A binder to this site had to satisfy a surface rich in arginine and lysine while also accommodating a glutamate and a few hydrophobic side chains, all spread over strands and their adjoining loops. The target was a dinitrogenase iron-molybdenum cofactor biosynthesis domain-containing protein from Leptospira, possibly represented here by a single domain.

Target sequence: MPILVTIRPRHKINTKELQLFIKTENLTNISISKFQILFFAIDQQKQILIPEDRKTPELICSIEKKIQPNVIIKCHVGPFTYTNLWSSIQIQSISFTTEDQIRHVISEADLDDVTVWL

The starting design was a helical minibinder of 91 residues: MSIEEIEDLYYDFLDAYMDYDDEVRKYDRELAAKGLSGKASYSKNKKVRKAFEKLAKKAYDLIQAADKLDEKQAKQFEKKYKNFIRILKKL

Its first helix made most of the contacts, with a few more from the third. Each mutant was built on and compared with the best design so far, called the reference. All structures and binding outcomes here came from prediction, and none was measured.

## Mutant 1: E7Y

Binder E7, in helix 1, lay against target K12 and I13 and hydrogen-bonded to the I13 backbone. The bottom line on E7Y was far poorer predicted binding. No reliable pose emerged, so the tyrosine's contacts were unknown. A neutral ring may have been unable to replace glutamate's backbone bond or its charge beside the lysine.

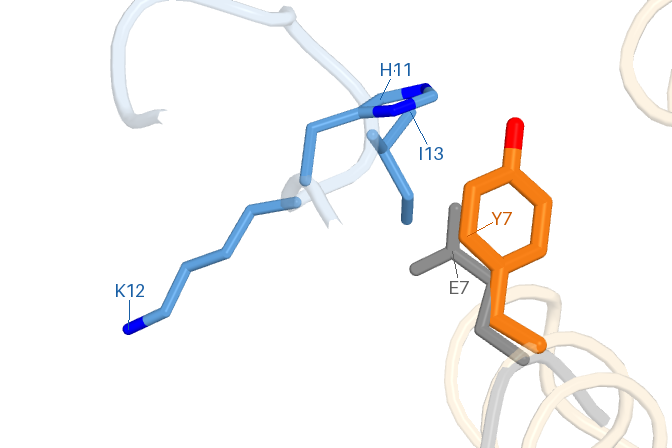
E7Y beside target H11, K12 and I13, with the old side chain in gray, the new one in orange and target residues in blue. Dashes in these pictures mark polar contacts in a single prediction; the discussion ignores those that don't recur across predictions.

## Mutant 2: Y17D and D22N

Further along helix 1, Y17 rested on target L118, and D22 formed salt bridges with target K23 and K74. With Y17D and D22N on the binder, predicted affinity decreased sharply relative to the reference. The complex could not be modelled with confidence. Placing a charge beside leucine and removing one from between two lysines were both plausible costs, but their effects could not be separated.

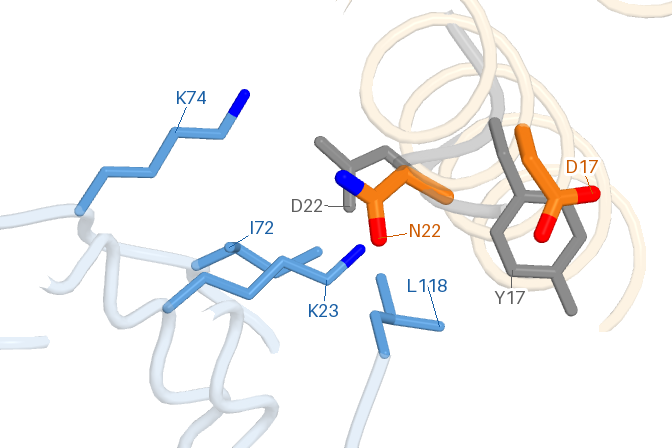
Y17D and D22N laid onto the earlier design's pose, with target K23, I72, K74 and L118.

## Mutant 3: R29Y and I87V

Binder R29, late in helix 1, formed a salt bridge with target E25 and leaned on target N70, bonding to its backbone. Binder I87, in helix 3, only grazed target L118. The pair R29Y and I87V could be thought of as a predicted upgrade to binding, and it became the reference.

Y29 hydrogen-bonded to target E25 and lay against both E25 and N70, while V87 settled onto target L118. Binder E4 gained a hydrogen bond to target N14, although binder D8 and Y11 lost contact with target R10 and R8, respectively. Closer packing at either substituted position may have helped, but neither could be credited alone.

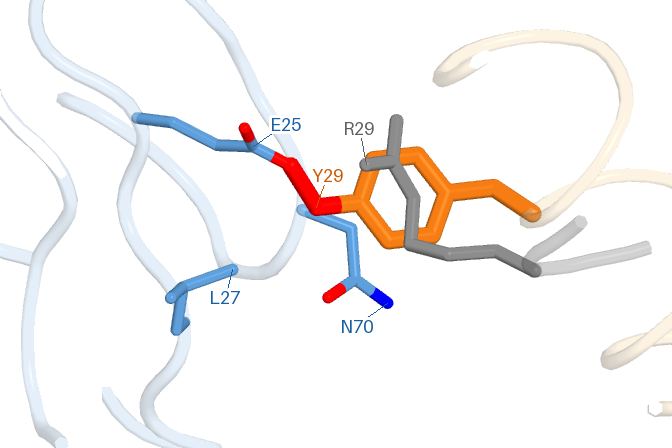
R29Y with target E25, L27 and N70.

## Mutant 4: L14D

Binder L14, midway along helix 1, sat against target R8 and L118. Should L14D be made, the prediction ran, recognition of the target would deteriorate severely. No trustworthy placement was found. Although aspartate might have paired with the arginine, this position probably needed a nonpolar surface against the target's leucine and the arginine's hydrocarbon stem.

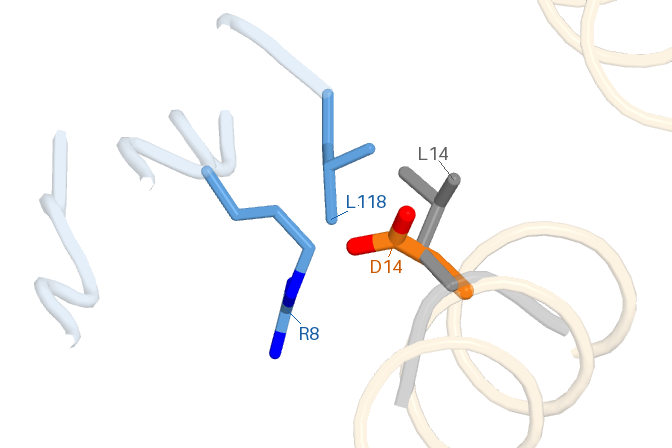
L14D laid onto the earlier design's pose, with target R8 and L118.

## Mutant 5: E4D

Near the start of helix 1, E4 hydrogen-bonded to target N14. For E4D, the computed call was better, and the substitution was carried forward. D4 formed a salt bridge with target K12 instead. Binder D8 recovered its bridge to target R10, and binder Y11 its contact with target R8. Shortening the side chain by one carbon apparently placed the same charge more favorably against this basic loop.

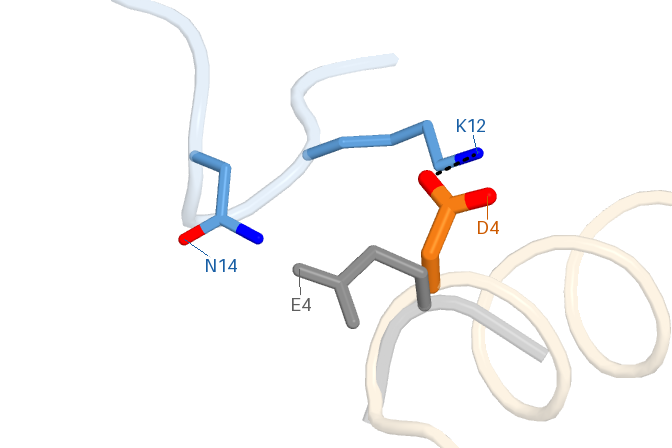
E4D with target K12 and N14.

## Mutant 6: V87M

Binder V87 met target L118 from helix 3. The bottom line on V87M was poorer predicted binding, so valine stayed. Despite its greater length, methionine made only marginal contact with that leucine. A compact, branched side chain seemed to fit here better than a long, flexible one.

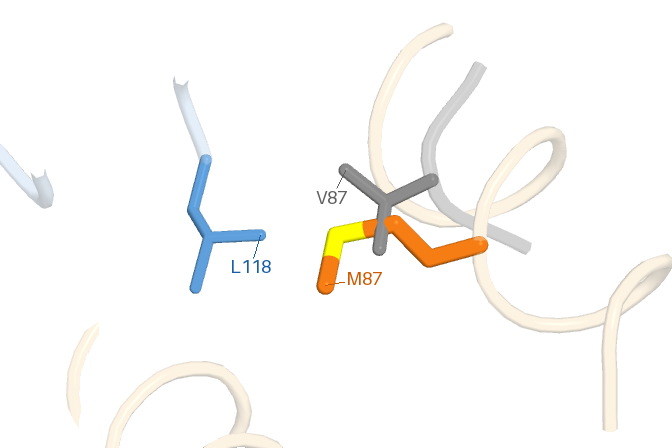
V87M beside target L118.

## Mutant 7: E7W and R25K

Binder E7 contacted target K12 and I13, including the I13 backbone. Binder R25, also in helix 1, formed a salt bridge with target E25 and touched target I72. With E7W and R25K on the binder, modelled affinity fell far below that of the reference. The pose was too uncertain to interpret. The result echoed the earlier aromatic substitution at position 7, but lysine, with less reach and fewer hydrogen-bonding options than arginine, could also have contributed.

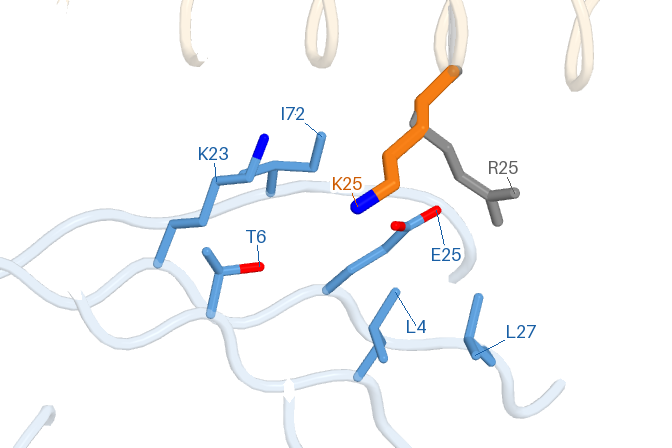
R25K laid onto the earlier design's pose, with target residues including K23, E25, L27 and I72.

## Mutant 8: Y11M and Y17K

In helix 1, Y11 lay across target R8, R10 and H11 and bonded to the H11 backbone, while binder Y17 touched target L118. Together, Y11M and Y17K amounted to a large predicted downgrade to binding. No dependable complex was obtained. Removing two rings probably cost packing surface, and the new lysine added positive charge near a basic target, but the blame could not be apportioned.

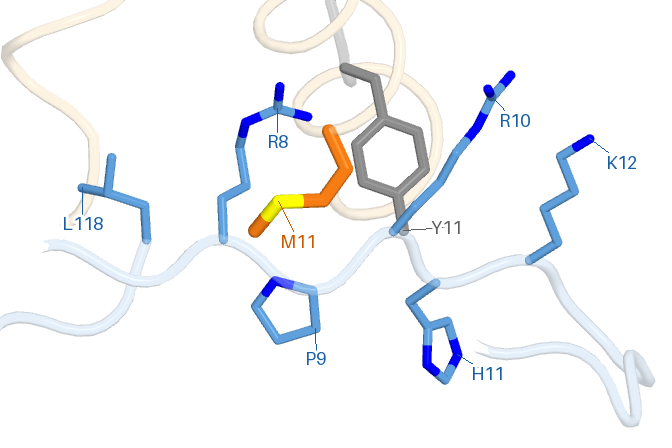
Y11M with target R8, P9, R10, H11, K12 and L118.

## Mutant 9: Y17F

Y17F removed only the hydroxyl from the binder ring that rested on target L118. Should it be made, recognition was expected to continue essentially unaltered, and the reference kept tyrosine. Phenylalanine preserved the leucine contact, suggesting that the ring did the useful work and the hydroxyl added little.

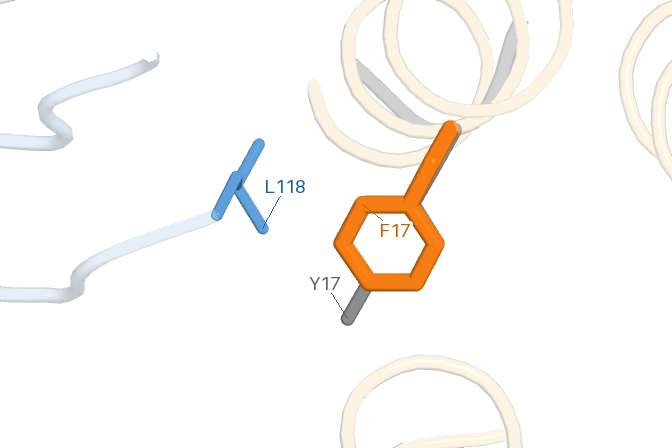
Y17F beside target L118.

## Mutant 10: D22T

Binder D22 held salt bridges to target K23 and K74. For D22T, the computed call was better, making this mutant the reference. T22 hydrogen-bonded to target K23 and nestled against target I72, while the backbone of binder M18 gained a bond to that same lysine. Threonine offers both a hydroxyl and a methyl group, which may have suited this mixed patch better than a carboxylate did.

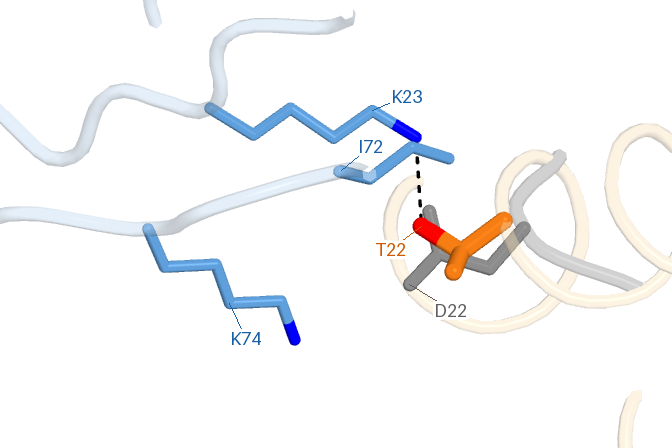
D22T with target K23, I72 and K74.

## Mutant 11: L14I

Binder L14 still lay against target R8 and L118. The bottom line on L14I was poorer modelled binding. Isoleucine kept both partners, but binder T22 lost contact with target I72, and binder V87 with target L118. Moving the branch closer to the backbone may have shifted how the binder sat, so hydrophobicity alone appeared insufficient.

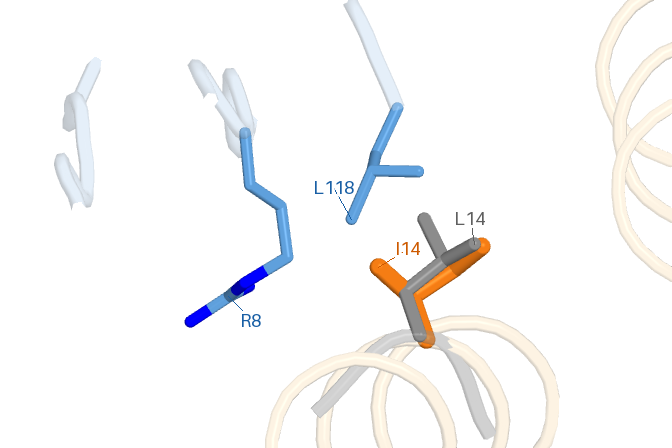
L14I with target R8 and L118.

## Mutant 12: V87F

V87F put an aromatic ring where the binder's valine touched target L118. With this variant, predicted affinity decreased relative to the reference. F87 still reached that leucine, but binder L14 no longer did, and binder R86 lost its hydrogen bond to the backbone of target W117. The larger side chain probably kept its own contact by crowding out others.

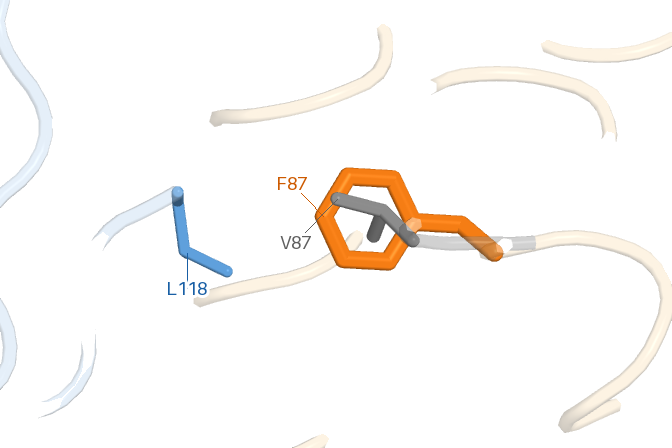
V87F beside target L118.

## Mutant 13: Y11G

Binder Y11 now rested on target R10 and H11 and bonded to the H11 backbone. Y11G was best thought of as a major downgrade to predicted binding. The glycine backbone bonded to target R8, and binder D8, D12 and D15 made new polar contacts with target R10. However, binder I3 parted from target I13, and binder D4 and E7 lost contacts with target K12. The new bonds apparently could not compensate for the missing ring and looser grip on the loop; glycine may also have destabilized the helix.

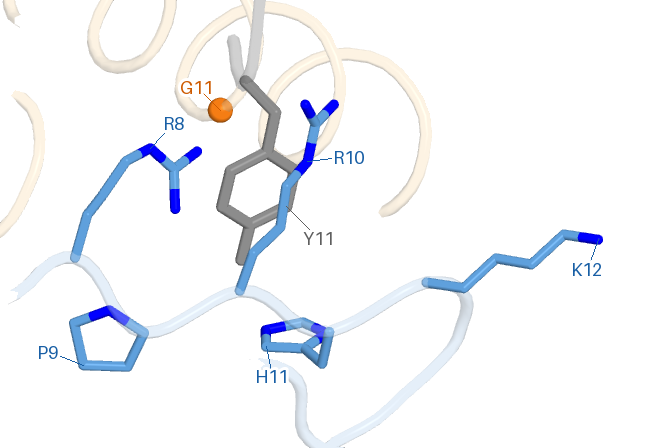
Y11G with target R8, P9, R10, H11 and K12.

## Mutant 14: D15W and R25H

On helix 1, D15 and R25 formed salt bridges with target R8 and E25, respectively. Should D15W and R25H be made together, recognition was predicted to deteriorate greatly. The binder could not be placed reliably. Losing two charge pairs was a reasonable explanation, since histidine is short and usually neutral, although tryptophan's bulk might also have interfered.

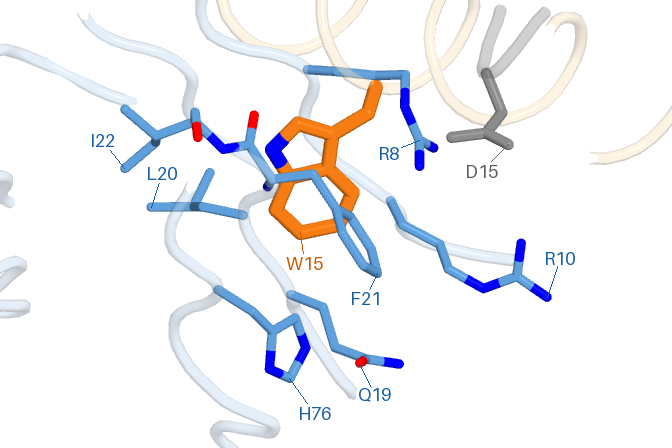
D15W laid onto the earlier design's pose, with target residues including R8, R10 and F21.

## Mutant 15: D19N and R25Q

Binder D19, in helix 1, paired with target K74, and binder R25 with target E25. For D19N with R25Q, the computed call was far worse. There was no credible pose to inspect. Both amides remained polar but carried no charge, suggesting that hydrogen bonding could not replace at least one of the salt bridges.

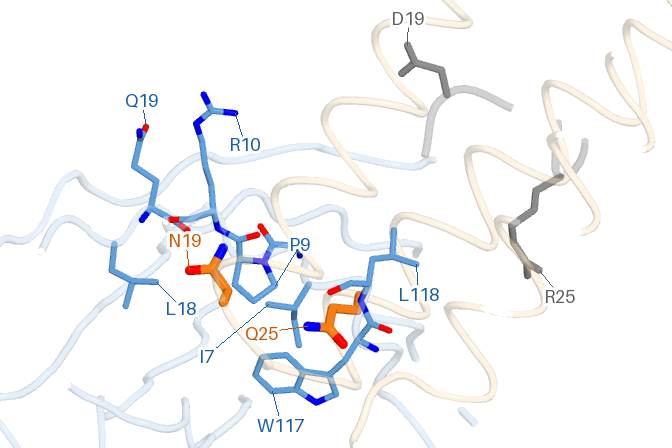
R25Q and D19N laid onto the earlier design's pose, with target residues including R8, R10, W117 and L118.

## Mutant 16: Y29L

Binder Y29 hydrogen-bonded to target E25 and lay against target E25 and N70. The bottom line on Y29L was much poorer predicted binding, with no well-defined complex. Arginine and tyrosine had each offered reach and a hydrogen-bond donor here. Leucine is shorter and has no side-chain donor, which probably made it a poor partner for this polar patch.

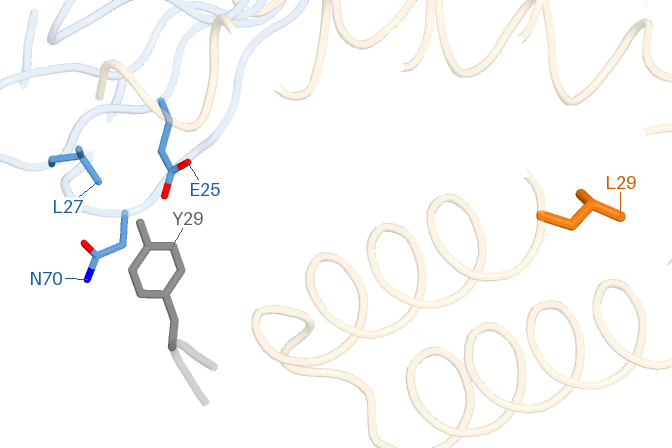
Y29L laid onto the earlier design's pose, with target E25, L27 and N70.

## Mutant 17: D19W and R25Y

D19W and R25Y placed aromatic rings where the binder had salt bridges to target K74 and E25. With this variant, computed affinity dropped steeply relative to the reference. Its binding geometry remained unresolved. Since both amides and rings fared badly at this pair, lost charge was a simpler explanation than bulk, though neither position was tested alone.

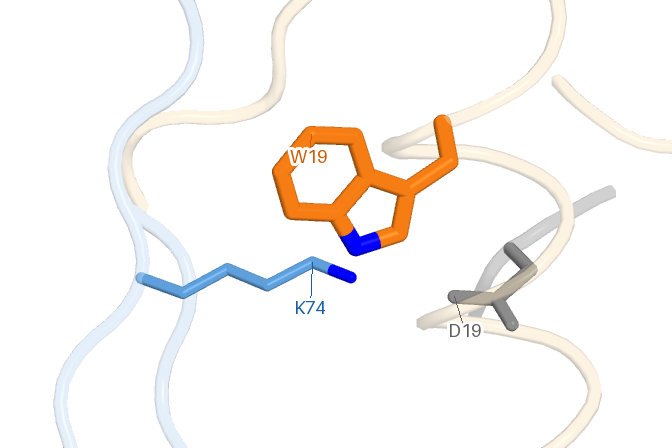
D19W laid onto the earlier design's pose, with target K74.

## Mutant 18: Y11F

Y11F removed the hydroxyl from binder Y11, which contacted target R10 and H11 and bonded to the H11 backbone. It could be regarded as a neutral substitution for predicted binding, and the reference stood. F11 kept both packing partners without the hydrogen bond, while binder T22 lost contact with target I72. Set beside the glycine result, this suggested that the ring mattered much more than its hydroxyl.

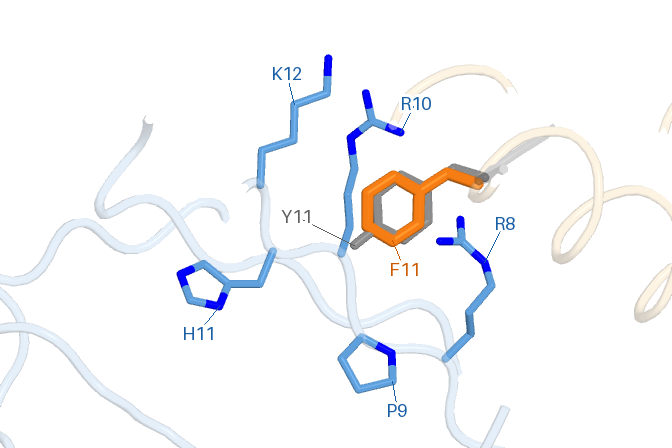
Y11F with target R8, P9, R10, H11 and K12.

## The final design and what the target favored

The best design was mutant 10, carrying E4D, D22T, R29Y and I87V. Its predicted binding was far better than that of the starting design, and its interface was modelled with confidence.

Final sequence: MSIDEIEDLYYDFLDAYMDYDTEVRKYDYELAAKGLSGKASYSKNKKVRKAFEKLAKKAYDLIQAADKLDEKQAKQFEKKYKNFIRVLKKL

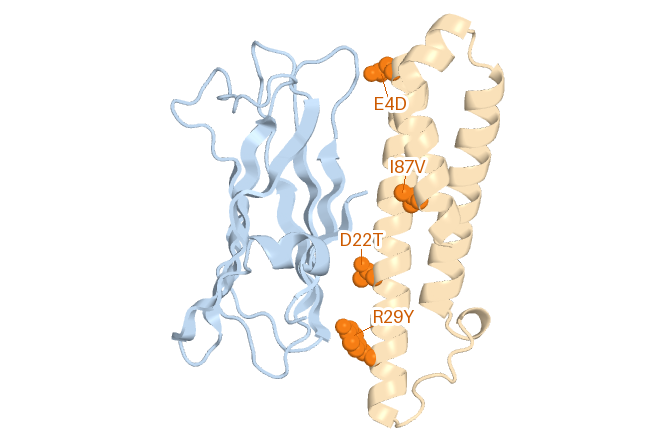
The final complex, with the target in pale blue, the binder in pale orange and side chains that differ from the start as orange spheres.

The predictions favored a helix with acidic side chains along the target's basic surface. Binder D4, E7 and D8 met the target loop from R10 to I13, while binder D15, D19 and D21 paired with target R8, K74 and K23, respectively. Near target E25, the preference shifted to long hydrogen-bond donors, binder R25 and Y29. Support for binder D15, D19 and R25 came only from double mutants, and D8 and D21 were never varied.

Between the charges, the predictions favored closely fitted shapes on the binder: tyrosine or phenylalanine at 11 against target R10 and H11, and threonine at 22 between target K23 and I72. Around target L118, they favored leucine at 14, either of those rings at 17 and a compact valine at 87. They argued against an aromatic at 7, glycine at 11, aspartate or isoleucine at 14, leucine at 29, methionine or phenylalanine at 87, and neutralizing 19 and 25 together.